# Mutational analysis of a nanobody designed against a DUF86 domain-containing protein

The target was a DUF86 domain-containing protein from the DPANN group.

Target sequence: MRKEEIKNKITVTADSIEIVKENFPDSFKNFSDSGLIKDGIYKKIEFAIESIIDIFNIINSDLRLGVPEVEEDVLNNLRKNKIFNSNILGLVEEMKGFRNILVHRYGEINDKQAFETIKAGLKDFELIIEEIEDFLKKN

Starting nanobody, numbered sequentially along the chain: QLQLVESGGGLVQAGGSMRLSCAASGSIRNYPMGWHRQAPGKQRELVAAIYLGGTVYDDSVKGRFTISRDNTKNTVYLQMNSLKVEDTAVYYCARLFIWSLGANNYWGQGTQVTVSS

All structures and binding outcomes were computed predictions, and none was measured.

## Round 1. R29S/F97Y

R29S/F97Y was predicted to worsen binding, and the starting design remained the parent sequence. Binder Arg29 had grazed target Asn87, and binder Phe97 had rested against target Glu94. The variant could not be placed reliably, leaving the cause unresolved.

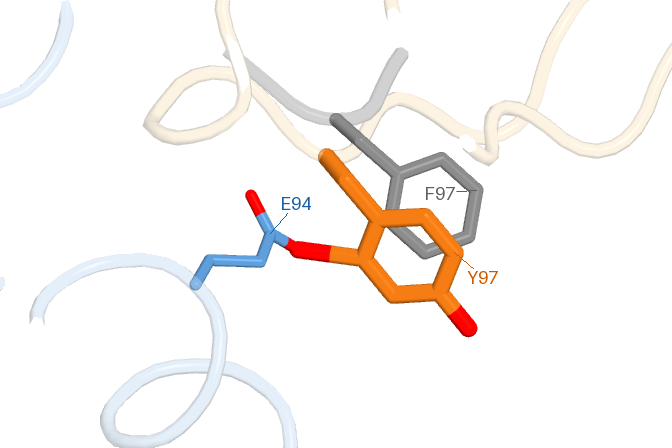
F97Y beside target Glu94, with the old side chain in gray, the new in orange and target residues in blue. The close-ups each come from a single predicted structure, whose polar contacts are dashed; only those that persist from model to model count as bonds in the text.

## Round 2. G53D/G54N/S100K

Relative to the parent sequence, G53D/G54N/S100K weakened the predicted association and was discarded. Binder Gly53 and Ser100 had only brushed target Lys123 and Glu94, respectively, and binder Gly54 had no stable partner. These marginal contacts did not explain the decline, and no dependable pose emerged.

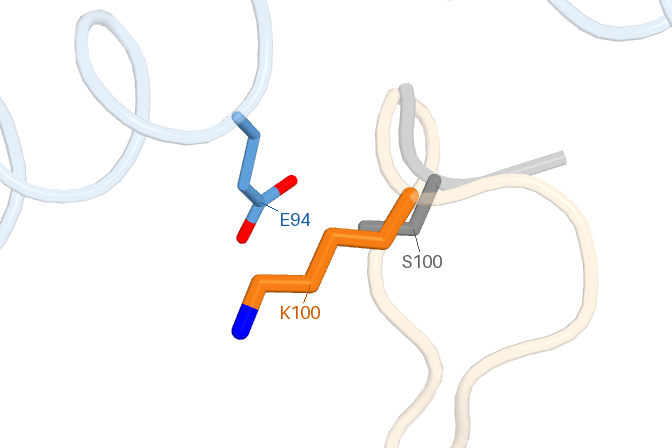
S100K beside target Glu94.

## Round 3. Y31D/Y51H

Y31D/Y51H made for a better predicted binder and was carried forward. Binder Asp31 gave up the tyrosine's hydrogen bond and packing with target Asn87. Where Tyr51 had leaned on target Ala120, His51 hydrogen-bonded to that residue's backbone and to target Asp124, suggesting that a polar partner suited this spot. Binder Leu46 and Trp99 also gained backbone hydrogen bonds to target Glu116 and Glu94, respectively. Neither mutation was tested alone.

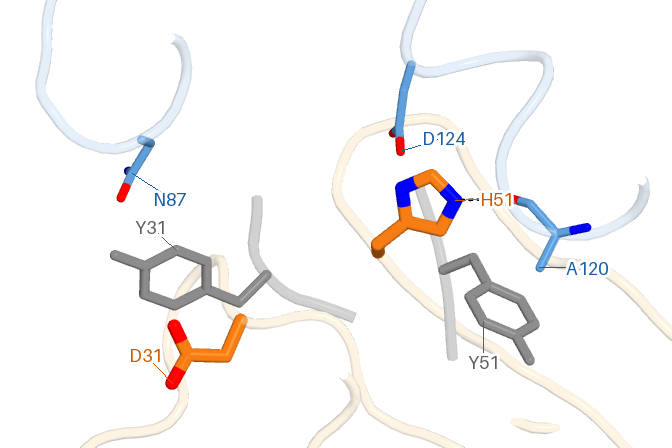
Y51H and Y31D with target Asn87, Ala120 and Asp124.

## Round 4. G54N/F97G

With G54N/F97G, the binder's hold was predicted to tighten greatly, and both mutations entered the parent sequence. Binder Asn54 settled against target Lys123, as did Leu52, which added a backbone hydrogen bond. Removing the Phe97 ring left little contact between that position and target Glu94, and the backbone hydrogen bonds gained in round 3 disappeared. Closer engagement of Lys123 may have outweighed these losses, although G54N had also appeared in the unsuccessful round 2.

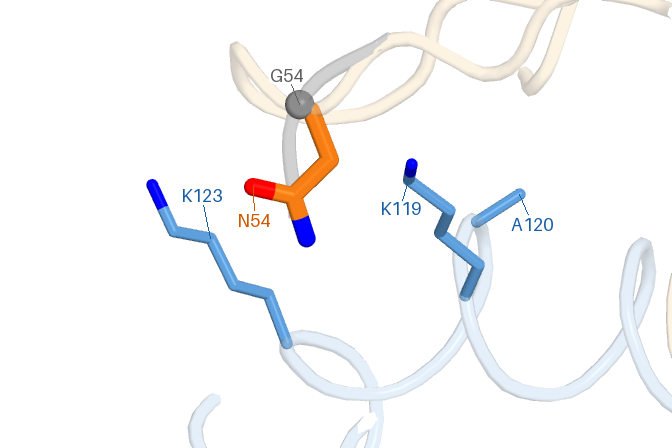
G54N with target Lys119, Ala120 and Lys123, the old binder superimposed on the new pose.

## Round 5. V56T/L101M

The V56T/L101M variant was predicted to be a far weaker binder and was rejected. Binder Val56 had lain against target Glu116, Lys119 and Ala120, whereas the similarly sized but polar threonine made no lasting contact. Binder Met101 retained the leucine's contacts with target Phe98 and Gln113 and added Thr117. The damage plausibly lay around position 56, especially as nearby Asp58 lost its salt bridge to target Lys112.

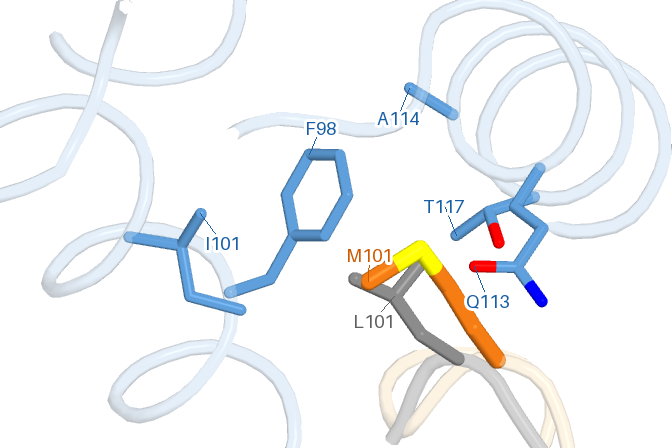
L101M with target Phe98, Ile101, Gln113, Ala114 and Thr117.

## Round 6. D58T/L101D

Taken as a pair, D58T/L101D appeared to strongly disfavor modelled binding and was dropped. Binder Asp58 had paired with target Lys112 while lying near the like-charged Glu116, and binder Leu101 had covered target Phe98 and Gln113. No reliable pose was obtained, but removing a salt bridge and placing a carboxylate against an aromatic ring could both have been costly.

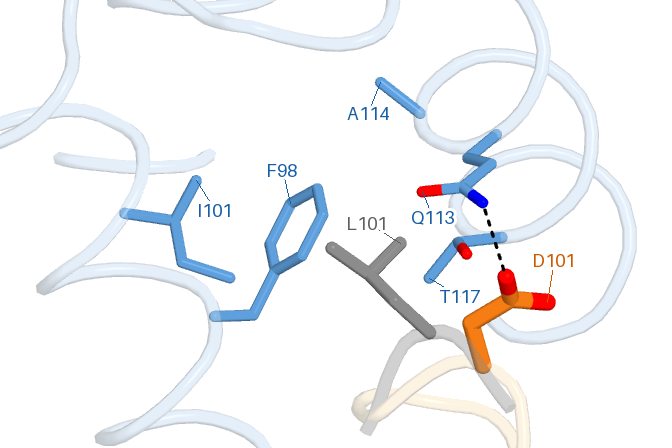
L101D with target Phe98, Ile101, Gln113, Ala114 and Thr117.

## Round 7. P32R/H51Y/G97F

P32R/H51Y/G97F was predicted to improve binding and gave the next parent sequence. Binder Pro32 had lacked a steady partner, but Arg32 formed a salt bridge with target Asp124 and a hydrogen bond to the Ala120 backbone. The long, cationic side chain seemingly took over the polar role of His51, while the restored Tyr51 met the hydrophobic target Leu127 and Phe97 returned to target Glu94. Binder Leu46, Tyr57 and Trp99 gained backbone hydrogen bonds, although Leu52 released target Lys123.

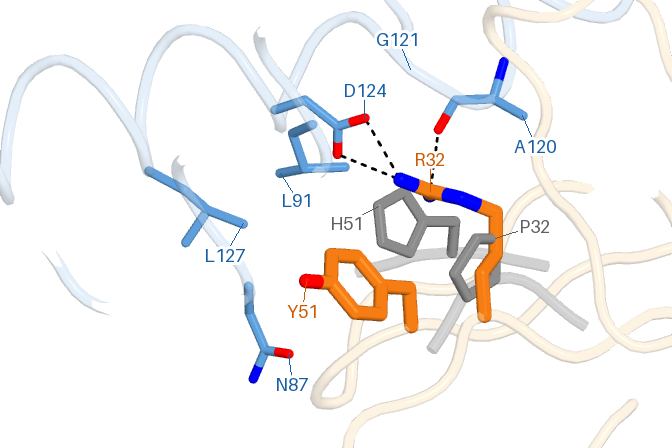
H51Y and P32R with target Asn87, Leu91, Ala120, Gly121, Asp124 and Leu127.

## Round 8. N54Y/W99T

N54Y/W99T greatly weakened the computed association and was not retained. Binder Tyr54 kept the contact with target Lys123 and added Leu127. Binder Trp99, however, had nestled among target Glu94, Met95, Phe98, Thr117, Gly121 and Phe125 while hydrogen-bonding to Asp124. Threonine only skimmed the surface, presumably being too small for this largely nonpolar pocket, and neighboring binder residues Phe97 and Ile98 also lost their contacts.

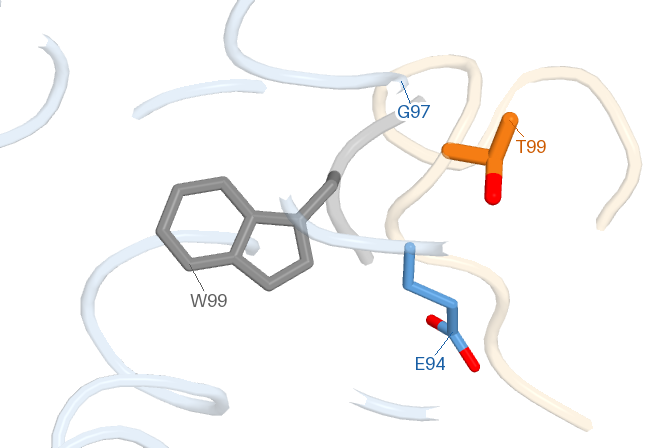
W99T with target Glu94 and Gly97, the old binder superimposed on the new pose.

## Round 9. R32H/N54G

R32H/N54G made for a much worse predicted binder, so the parent sequence stood. Binder His32 still hydrogen-bonded to target Asp124 but, shorter and mostly neutral, lacked the arginine's salt bridge and its bond to target Ala120. Binder Gly54 lost the asparagine's contact with target Lys123, and the pose shifted. Either mutation could have been responsible.

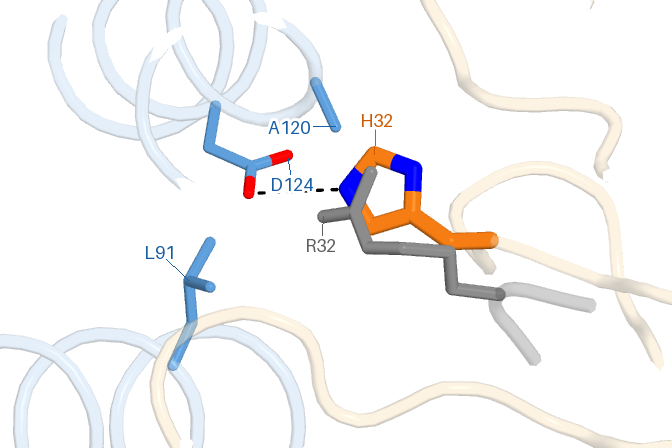
R32H with target Leu91, Ala120 and Asp124.

## Round 10. Y57F/W99R

With Y57F/W99R, the hold on the target was expected to loosen sharply, and the pair was discarded. Binder Phe57 lost the tyrosine's backbone hydrogen bond to target Lys119. Binder Arg99 formed a salt bridge with target Glu94 but abandoned most of the tryptophan's packing, and Phe97 and Ile98 again disengaged. A new charge pair was apparently no substitute for a ring filling the pocket.

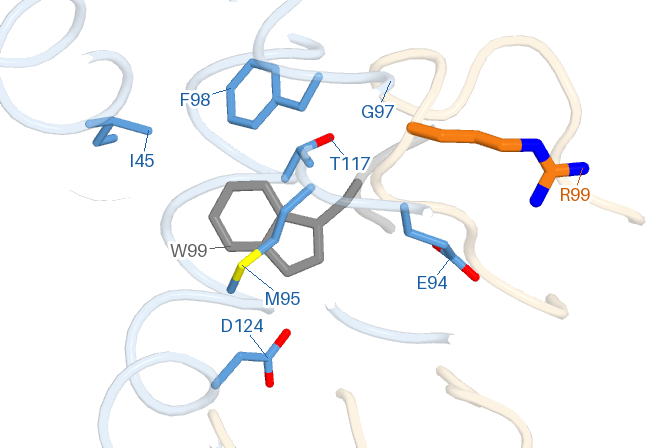
W99R with target Ile45, Glu94, Met95, Gly97, Phe98, Thr117 and Asp124.

## Round 11. N30D/G53D/A103E

The N30D/G53D/A103E variant was predicted to bind about as well as the parent sequence, which was kept. Binder residue 30 grazed target Asn87 before and after, and binder residues 53 and 103 remained without stable partners. The added negative charges were probably tolerated because they lay outside the core of the interface.

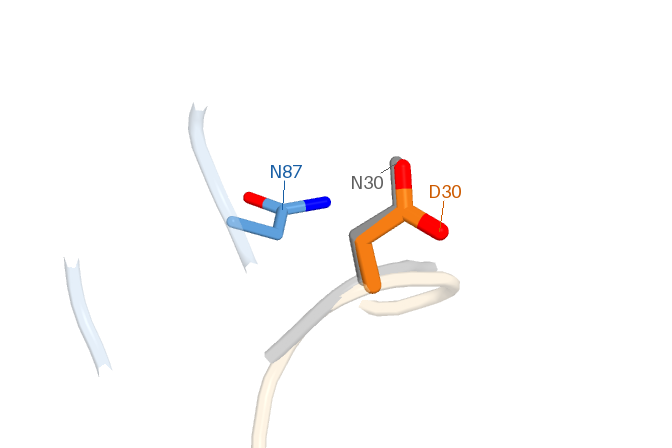
N30D beside target Asn87.

## Round 12. Y51K/V56E

Together, Y51K/V56E appeared highly unfavorable to predicted binding and was rejected. Binder Tyr51 and Val56 had rested on target Leu127 and Ala120, respectively. Charged side chains would be expected to suit these nonpolar partners poorly, although the variant yielded no trustworthy pose to confirm this.

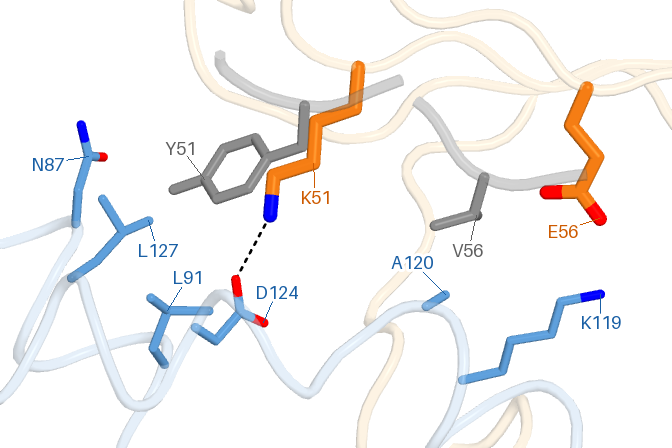
Y51K and V56E with target Asn87, Leu91, Lys119, Ala120, Asp124 and Leu127.

## Round 13. V56W/I98L

V56W/I98L was predicted to make binding much worse and was dropped. Local contacts actually grew: both binder residues stayed on target Ala120, while Trp56 added a hydrogen bond to the target Lys119 backbone and Leu98 a backbone bond to target Glu94. Elsewhere, binder Arg32 lost its bond to Ala120 and binder Leu46 left target Glu116. Accommodating the new shapes may have disturbed the surrounding fit.

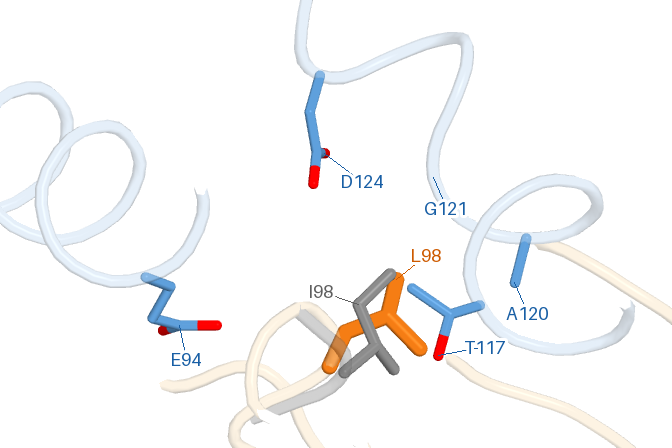
I98L with target Glu94, Thr117, Ala120, Gly121 and Asp124.

## Round 14. V56L/F97A/W99T

V56L/F97A/W99T severely weakened the modelled association, leaving the parent sequence unchanged. The mutations enlarged binder Val56 beside target Ala120, removed the Phe97 ring from target Glu94 and took Trp99 out of its pocket. No convincing pose was found. The result was consistent with round 8, although it did not isolate the tryptophan.

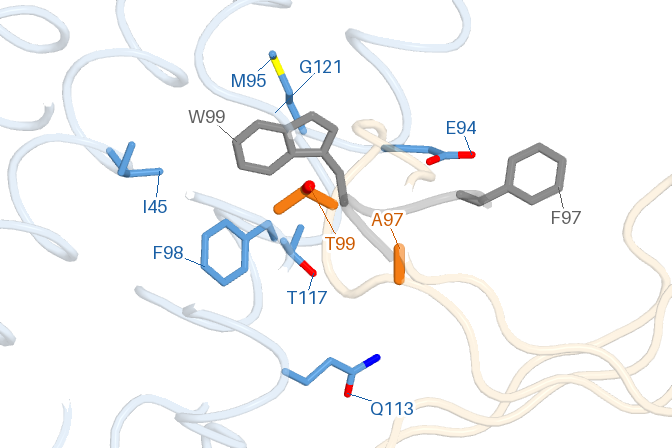
W99T and F97A with target Ile45, Glu94, Met95, Phe98, Gln113, Thr117 and Gly121.

## Round 15. D58W/F97L/W99Y

D58W/F97L/W99Y made for a worse predicted binder and was not adopted. Binder Asp58 had only brushed target Lys119, whereas Trp58 spread over Phe115, Glu116, Lys119 and Ala120. Binder Leu97 scarcely reached target Glu94. Binder Tyr99 preserved much of the tryptophan's packing and its hydrogen bond to target Asp124, but missed Phe125. Retaining an aromatic hydrogen-bond donor may explain why the decline was milder than in variants carrying threonine or arginine there.

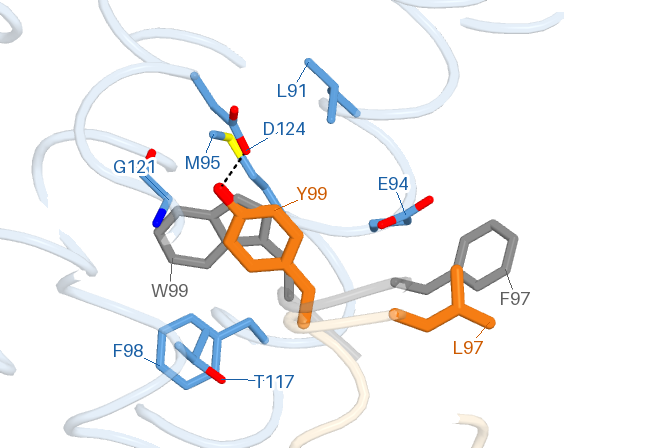
W99Y and F97L with target Leu91, Glu94, Met95, Phe98, Thr117, Gly121 and Asp124.

## Round 16. N30D/Y51L

With N30D/Y51L, the predicted hold loosened greatly, and the parent sequence was kept. Local contacts did not explain this, since binder Asp30 gained a hydrogen bond to target Asn87 and binder Leu51 still met target Leu127. However, binder Arg32 lost its bond to target Ala120, and binder Leu46 its bond to target Glu116. Because N30D had been tolerated in round 11, loss of the Tyr51 ring was the likelier cause.

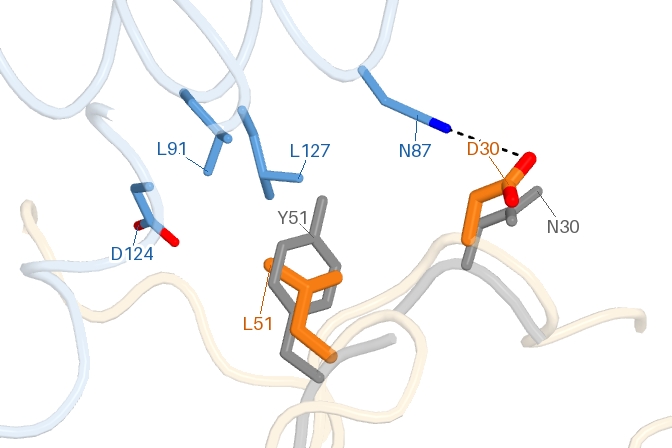
Y51L and N30D with target Asn87, Leu91, Asp124 and Leu127.

## Round 17. R32Y/I98S/L101T

The R32Y/I98S/L101T variant was expected to be a far weaker binder and was discarded. It removed the charge facing target Asp124 and put small polar residues where binder Ile98 had covered target Ala120 and binder Leu101 had met target Phe98, Ile101 and Gln113. Any of these changes could have contributed, and the binding geometry remained uncertain.

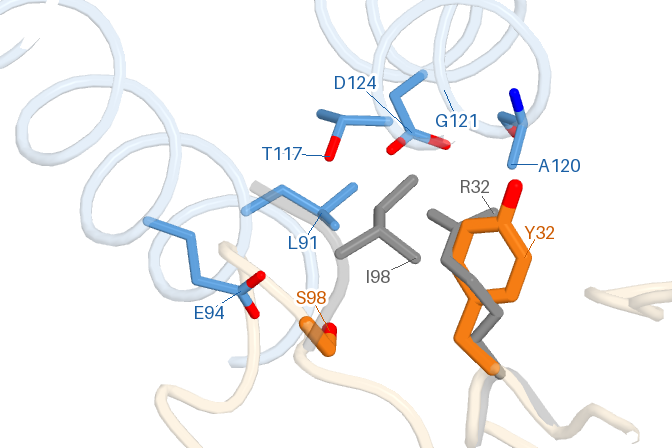
R32Y and I98S with target Leu91, Glu94, Thr117, Ala120, Gly121 and Asp124, the variant superimposed on the earlier design's pose.

## Round 18. R32G/Y57W

In combination, R32G/Y57W appeared to strongly disfavor computed binding and was rejected. Glycine could not reproduce the bonds from binder Arg32 to target Ala120 and Asp124, and the bulkier Trp57 may have disturbed the backbone hydrogen bond to target Lys119. Without a dependable pose, both explanations remained inferences.

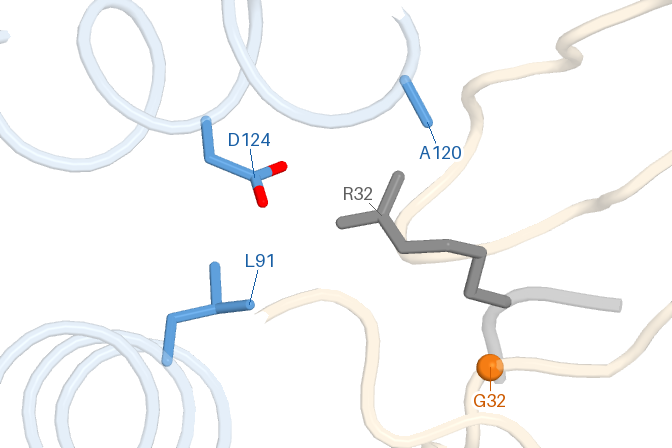
R32G with target Leu91, Ala120 and Asp124.

## The final design and the preferences of the target

The best design arose in round 7: QLQLVESGGGLVQAGGSMRLSCAASGSIRNDRMGWHRQAPGKQRELVAAIYLGNTVYDDSVKGRFTISRDNTKNTVYLQMNSLKVEDTAVYYCARLFIWSLGANNYWGQGTQVTVSS

It was predicted to bind far better than the starting nanobody, with a confidently modelled interface. Because positions 51 and 97 had reverted, its net mutations were Y31D/P32R/G54N.

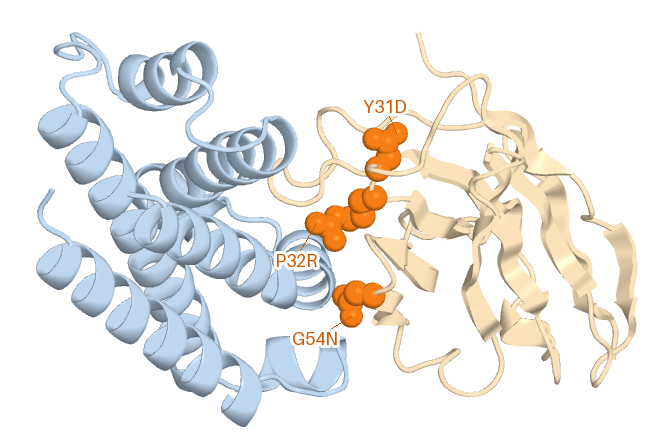
The final complex, with the target in pale blue, the binder in pale orange and side chains differing from the start as orange spheres.

Although mutations were always tested in combination, the predictions consistently favored tryptophan at binder position 99, filling the pocket lined by target Met95, Phe98 and Phe125 and hydrogen-bonding to Asp124. They also favored arginine at binder position 32, long enough to reach both Asp124 and the Ala120 backbone.

Around these anchors, the preferred binder residues were an aromatic Tyr51 against target Leu127, Asn54 against target Lys123, a compact Val56 and Ile98 against target Ala120, and a nonpolar Leu101 against target Phe98. Binder Phe97 rested on target Glu94, although it had been dispensable in round 4. Backbone hydrogen bonds from binder Leu46 and Tyr57, and a salt bridge from binder Glu45 to target Lys112, extended the interface.

The predictions disfavored variants that replaced Trp99 or Arg32, placed charge at binder positions 51, 56 or 101, or made Val56 polar or bulkier. Acidic residues were tolerated at peripheral positions 30, 53 and 103, and extra local contacts were by themselves no guarantee of better predicted binding.